# Redesigning a minibinder for a blue light sensor protein

The target is a blue light sensor protein from the Telluria group, or possibly one domain of it.

Target sequence: MSINQLVYVSQAVRKMSVDDLRDIHAQARSNNELVDVTGSLFYNGGWFLQVLEGPAPTLSKLYQKIERDPRHKNSRVLYNEPASFRTFPRWNMNMTNLDERQADKYDELVEVMEAVRANRKIGSASPAVTLLKIFKG

Starting binder: NELIEKILKELEPIADKMLKELYEEYKAGKLSDLVAFFDVQGIAFIINMMAYRAAIKLGFTAEEYYELHGRAMDIVDEINRKYFGN

Here is the predicted structure of the unmutated complex.
């Protein structure tokens, strides 16, 4: 069965506390487990960036649910293409809070998030392409 | 698989160093339980990306990468338990 990787960005409706992020993480992990989706979610400066991996029809249905979540707005898909295998096969959801003390360890990801917020490219590449290059090396 | 073992041997000390540094901050009272929880997840993400990049460079099949990923995450979990006690 083929899989897609779907990358989306959205704006949090307010600044998320660590408790808010815990609740979001728990719900995303549960929802993804029910439908055999894996992924990683990043939060920085009031914005979410998420990679989801799974069958294309499954990702489509899941994204419709995510799009309606009242904790964020203005979601948009940056990338949705077939992939040979999952990047995060053991994680129904990993979550990284890039606002915390270790943000400097994620310089490339913070740069992607900043480019998304500014609606700009990184060099000649879109933020989604840059994110996927980070994964591939 | 010798390549998997070699990669894991290189990743283990990196994961240990990162988790040890995080634990020292946590033990010093600088981090809440929840902040530390998310920082552990960030460390796991970094270790996985190192594993993934190595797998891509070496041309691993999905099965080979999934084994590497699972074992790398087991190592992170073991080190996390060593410092944080679960």
């Amino acid at each position: 069965m083929s899989i897609n990787q779907l990358v989306y960005v959205s704006q949090a409706v307010r600044k998320m506390s660590v408790d808010d992020l815990r609740d979001i993480h728990a719900q995303a992990r549960s929802n993804n487990e029910l439908v055999d989706v894996t992924g990683s979610l990043f939060y920085n400066g009031g914005w979410f960036l998420q990679v989801l991996e799974g069958p294309a029809p499954t990702l489509s249905k899941l994204y419709q649910k995510i799009e309606r979540d009242p904790r964020h707005k203005n979601s948009r898909v940056l990338y949705n293409e077939p992939a040979s295998f999952r990047t995060f096969p053991r994680w129904n959801m990993n979550m990284t809070n890039l606002d915390e003390r270790q943000a400097d360890k994620y310089d490339e990801l913070v740069e992607v998030m900043e480019a998304v917020r500014a609606n700009r490219k990184i060099g000649s590449a879109s933020p989604a392409v840059t994110l996927l290059k980070i994964f591939k090396g | 698989n010798e390549l998997i073992e070699k990669i894991l041997k290189e990743l283990e000390p990196i994961a240990d160093k990162m988790l040890k540094e995080l634990y020292e901050e946590y033990k010093a009272g600088k981090l809440s339980d929840l902040v530390a929880f998310f920082d552990v997840q960030g460390i796991a993400f970094i270790i996985n990306m190192m594993a993934y990049r190595a797998a891509i460079k070496l041309g691993f099949t999905a099965e080979e990468y999934y084994e590497l990923h699972g074992r790398a995450m087991d190592i992170v979990d073991e080190i996390n338990r060593k410092y944080f006690g679960n």

All structures and changes in binding described here are computed predictions, and none has been confirmed by measurement.

## D39G + M49Y

Q: Binder D39 rests against target Q102, and binder M49 against target T87, F88 and F135. Is the D39G + M49Y variant predicted to hold onto the target as well as the starting design?

A: No, it is predicted to hold on far less well, and no reliable bound structure emerges. A rigid tyrosine may not fit where the flexible methionine lies, and glycine may weaken helix 2. Either could be responsible. The starting binder remains the working design.

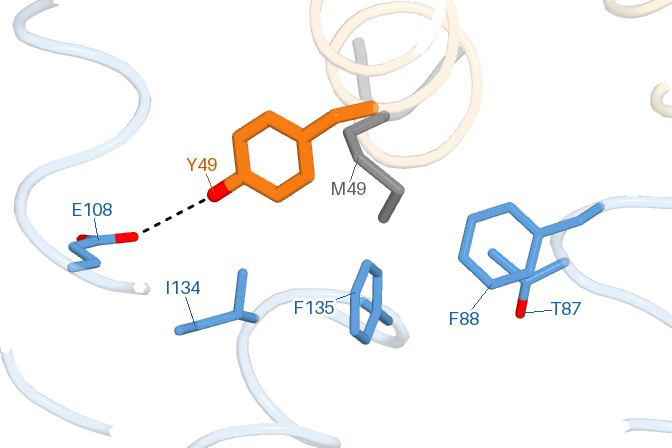
M49Y near target T87, F88 and F135, with the old side chain in gray, the new one in orange and target residues in blue. The close-ups each come from a single predicted structure, whose polar contacts are dashed; the description keeps to bonds found in a majority of the models.

## F45L + D77T

Q: Binder F45, in helix 2, nestles among target F42, F88, W91, L109 and F135, while binder D77 has no lasting target contact. Is F45L + D77T bad news for predicted binding?

A: Yes, it's bad news, and the pair is set aside. L45 keeps target F42, F88 and W91 but misses L109 and F135. Binder D39 also trades target Q102 for a salt bridge with R101. Leucine probably underfills this largely aromatic pocket, though D77T could contribute.

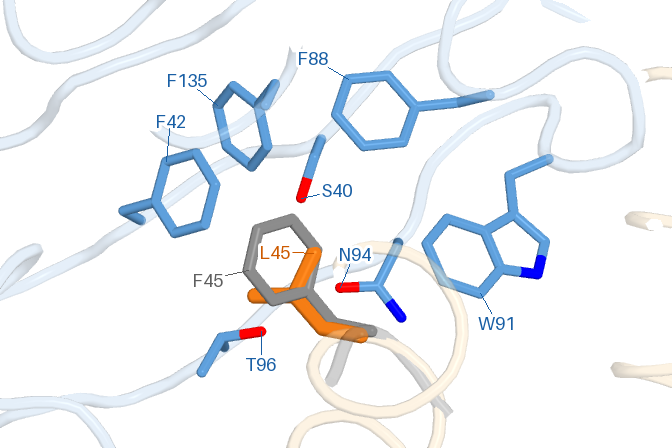
F45L with target F42, F88, W91 and F135.

## F38L

Q: Binder F38, in helix 2, lies across target V18, L21, R22, H25 and M95. Is F38L expected to gain affinity?

A: No, it reduces predicted affinity and is dropped. L38 reaches only target L21 and M95. Nearby, binder Q41 loses its hydrogen bonds to target H25 and the M95 backbone, and binder D39 leaves target Q102. The broad ring seems both to cover this surface and to keep its neighbours in position.

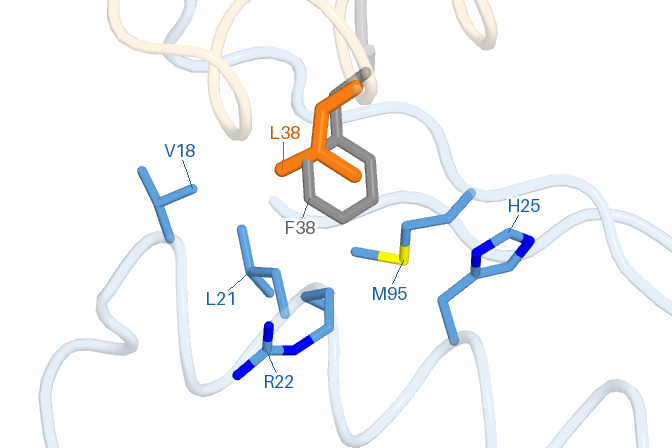
F38L with target V18, L21, R22, H25 and M95.

## R53K

Q: Binder R53, in helix 2, forms a salt bridge with target E108, touches target I134 and hydrogen-bonds to its backbone. Does the R53K variant hold on as well in the prediction?

A: Yes, about as well, so the working design keeps R53. K53 gives up the salt bridge and hydrogen-bonds to the backbone of target K133 and I134, while binder Y52 slips off target F135 and K136. A long, positive side chain can apparently find other partners here.

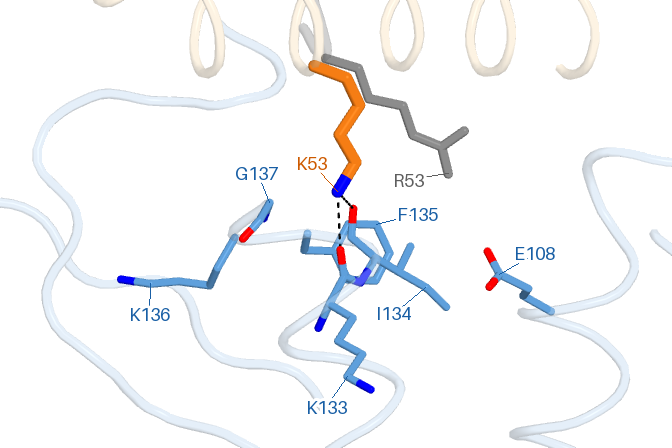
R53K with target E108, K133 and I134.

## L34Q + Y65D

Q: Binder L34, in helix 2, meets target V18, D19 and R22. Binder Y65, in helix 3, lies against target F85, T87 and P89 and hydrogen-bonds to the T87 backbone. Would L34Q + Y65D be bad news for modelled binding?

A: Yes, very bad news. The variant cannot be placed on the target with confidence and is discarded. Both replacements put polar groups where nonpolar surface meets the target, and aspartate is too short to mimic tyrosine. Their separate costs are unknown.

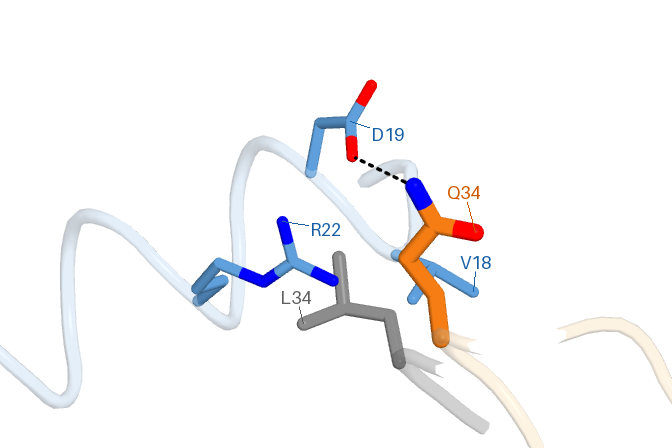
L34Q with target V18, D19 and R22.

## R53A + F60L

Q: Binder R53 engages target E108 and I134, while binder F60, in a loop, only grazes target F85. Does R53A + F60L raise predicted affinity?

A: No, predicted affinity falls, and neither replacement is kept. The bound arrangement is too uncertain to read contacts from. Alanine lacks the reach and charge that arginine and lysine share, which is a plausible cause, but F60L might also disturb the binder's own packing.

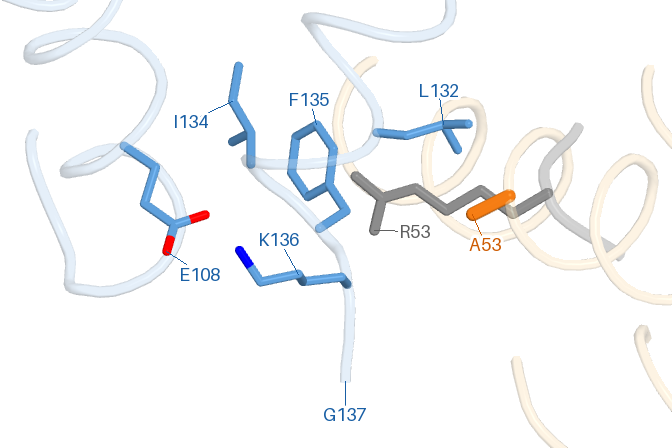
R53A with target E108 and I134.

## M50L + H69N

Q: Binder M50, in helix 2, makes no consistent target contact. Binder H69, in helix 3, touches target F88, P89 and R90 and hydrogen-bonds to the R90 backbone. Is the M50L + H69N variant expected to hold on as well as before?

A: Yes, and far better in the prediction, so it becomes the working design. L50 also stays clear of the target, and N69 touches only target P89. Binder N48 gains target F88, while binder D39 loses target Q102.

The contacts alone hardly explain such a gain. The smaller asparagine may let the target loop settle against helix 2, or leucine may steady the binder's fold. Neither replacement can take sole credit.

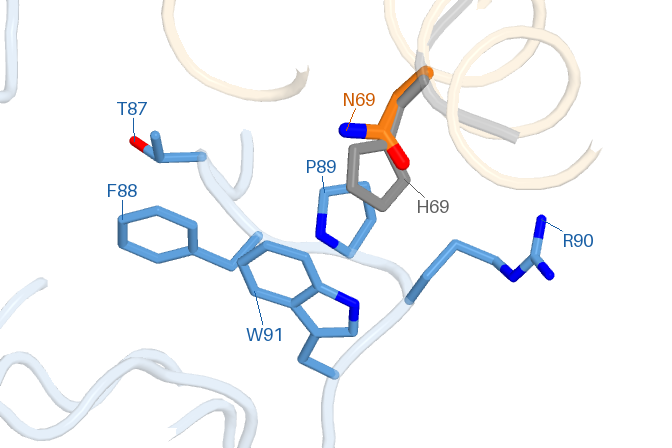
H69N beside the target loop from T87 to W91.

## R53E + I56V

Q: In the working design, binder R53 pairs with target E108, and binder I56, also in helix 2, touches target F85 and G137. Is R53E + I56V bad news for predicted binding?

A: Yes, it's bad news, and both are left out. E53 loses the salt bridge and leans on target L132, while V56 has no stable target contact. Glutamate is probably repelled by target E108, and valine may be too short to reach F85. Both could contribute.

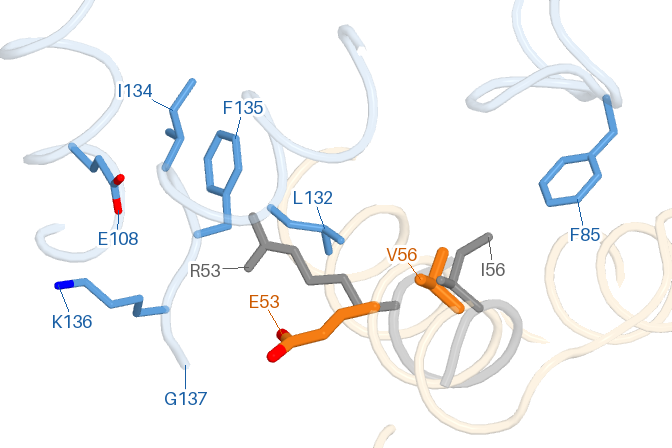
R53E + I56V with target F85, E108, L132 and G137.

## Y66L

Q: Binder Y66, in helix 3, covers target F85, R86 and P89 and hydrogen-bonds to the R86 backbone. Is Y66L predicted to be a gain-of-affinity replacement?

A: No, it lowers predicted affinity, so Y66 stays. L66 retains only target P89. Further away, binder Q41 loses its bond to the target M95 backbone, and binder Y52 loses target K136. Leucine has neither the ring nor the hydroxyl that likely suit tyrosine to this loop.

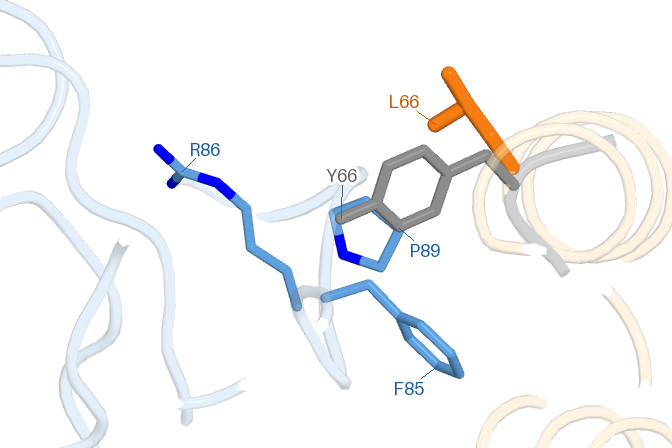
Y66L with target F85, R86 and P89.

## N48Q

Q: Binder N48, in helix 2, hydrogen-bonds to the backbone of target T87 and sits against target F88 and W91. Does the N48Q variant keep its predicted hold on the target?

A: No, it is predicted to hold on far less well and is dropped. Q48 still touches both rings, but the hydrogen bond is gone. Binder E25, L34 and Y52 lose target R101, D19 and K136 respectively, although binder V35 and Q41 gain packing against target E100 and N94. The extra methylene probably pushes the amide past its partner and shifts the binder.

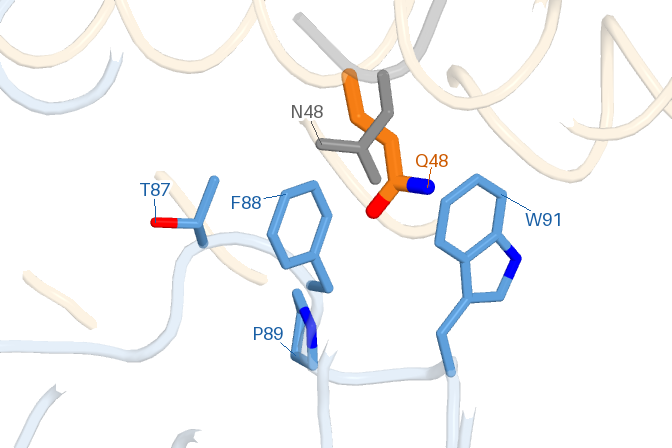
N48Q with target T87, F88 and W91.

## E25R + F45L

Q: Binder E25, in helix 1, forms a salt bridge with target R101. Binder F45 now contacts target F42, F88, W91, Y106 and F135. Does E25R + F45L spell bad news for modelled binding?

A: Yes, it does, and the working design is unchanged. R25 loses the bridge and just brushes target Q102, and binder L31 comes off target R101. L45 misses target Y106 and F135. Charge repulsion and an underfilled pocket are both plausible causes. The earlier F45L variant also does worse, but it too carries a second replacement.

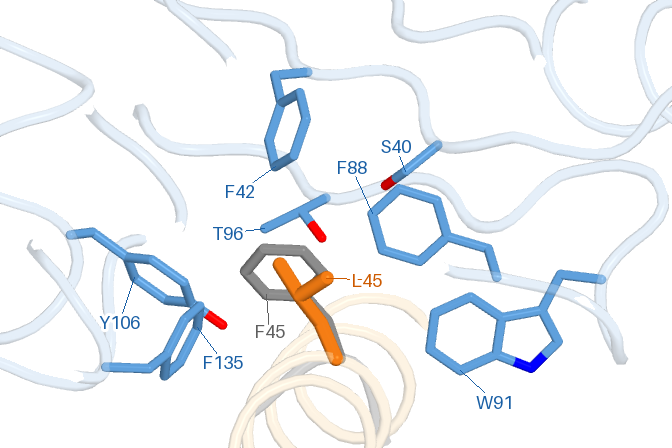
F45L with target F42, F88, W91, Y106 and F135.

## N69S

Q: Binder N69 rests on target P89. Is N69S expected to improve affinity?

A: No, predicted affinity drops sharply, so N69 stays. S69 still touches target P89, but binder N48 loses target F88, the contact that arrived with M50L + H69N. That small change does not fully explain the drop. It suggests that asparagine helps arrange this region, and that shrinking residue 69 is no general route to improvement.

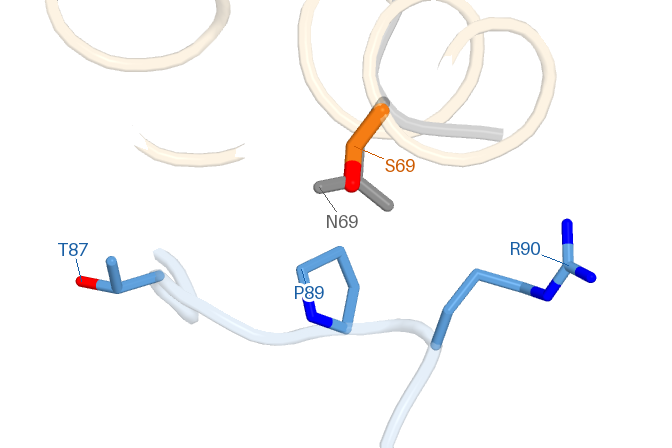
N69S with target T87, P89 and R90.

## F37Y

Q: Binder F37, in helix 2, lies against target H25. Is the F37Y variant predicted to hold on as well as before?

A: Yes, and even better, so F37Y joins the working design. Y37 meets the same histidine and no new hydrogen bond appears, leaving the gain unexplained by contacts. Tyrosine may preserve the ring packing while its hydroxyl better suits a partly exposed position.

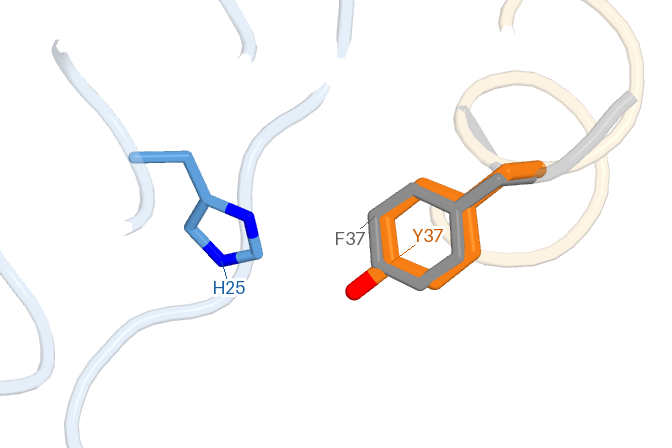
F37Y with target H25.

## F45I

Q: Binder F45 is surrounded by target F42, F88, W91, Y106, L109 and F135. Is F45I bad news for predicted binding?

A: Yes, very bad news, and F45 stays. I45 keeps target F42, F88 and W91 and adds N94, but loses Y106, L109 and F135. Binder Y52 also loses a hydrogen bond to the target K136 backbone. This single replacement suggests that hydrophobicity is not enough: like leucine, isoleucine seems unable to span the pocket, and its branch near the backbone may suit the helix less well.

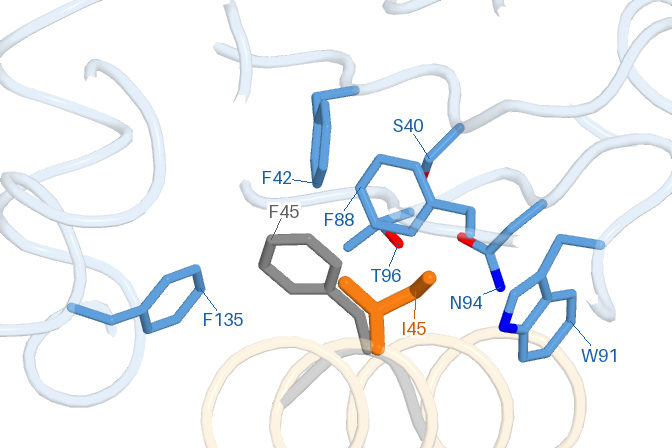
F45I with target F42, F88, W91, N94 and F135.

## E63K

Q: Binder E63, in helix 3, has no persistent contact with the target. Does E63K bring a predicted gain in affinity?

A: No, predicted affinity is about the same, and E63 is retained. K63 does not engage the target either. The position probably faces solvent, where a charge reversal matters little.

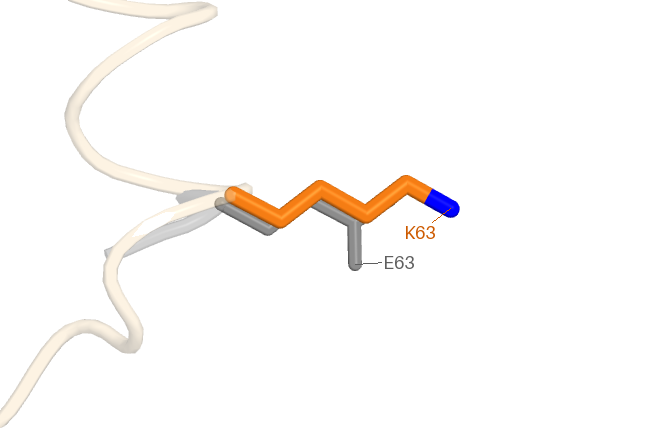
E63K, with no target residue close enough to be drawn.

## V35I

Q: Binder V35, in helix 2, touches target V18. Does the V35I variant hold on just as well in the prediction?

A: No, it is predicted to hold on less well and is not kept. I35 meets target E100 instead of V18, and binder D39 gains a salt bridge with target R101. The larger side chain may fit awkwardly, giving up a nonpolar partner that the new bridge does not make up for.

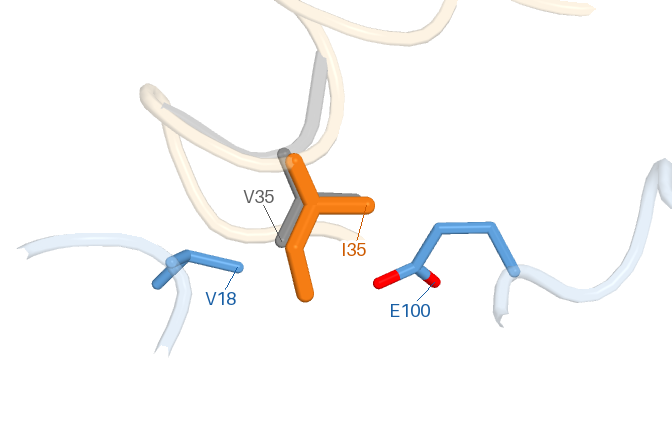
V35I with target V18 and E100.

## The best design

The best design carries F37Y + M50L + H69N. It is predicted to bind far better than the starting binder, and its interface is modelled with confidence.

Final binder: NELIEKILKELEPIADKMLKELYEEYKAGKLSDLVAYFDVQGIAFIINMLAYRAAIKLGFTAEEYYELNGRAMDIVDEINRKYFGN

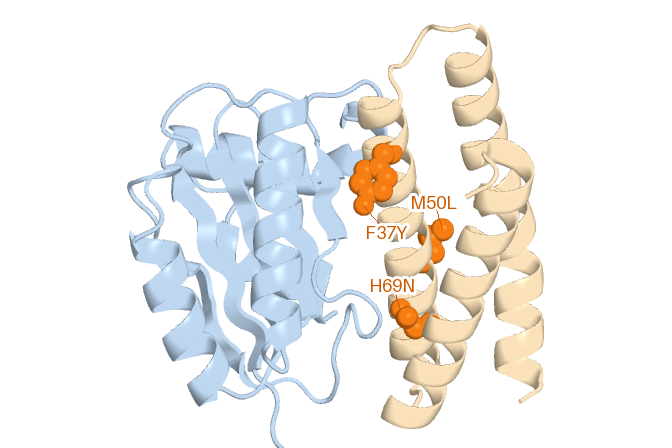
The whole final complex, with the target in pale blue, the binder in pale orange and side chains that differ from the start as orange spheres.

## What this target wants from a binder

The predictions favor aromatic rings along binder helix 2. F45 fills the pocket around target F42, F88, W91 and F135, and F38 covers target V18, L21, R22 and M95. Smaller aliphatic side chains fare worse at both. Against target H25, tyrosine is preferred to phenylalanine at binder position 37, and nearby, valine is preferred to isoleucine at 35.

Along the target loop from F85 to W91, the predictions favor polar groups of just the right length. Binder N48 and Y66 bond to the loop's backbone, and N69 sits against P89 in a design that also carries L50. Avoid glutamine at 48, leucine at 66 and serine at 69. Binder L34, M49 and Y65 also look worth keeping, though they are changed only in paired variants.

For charge, the predictions favor arginine or lysine at binder position 53 and, more tentatively, glutamate at 25 opposite target R101. Reversing either appears only in poorer paired variants, whereas position 63, away from the target, tolerates either sign.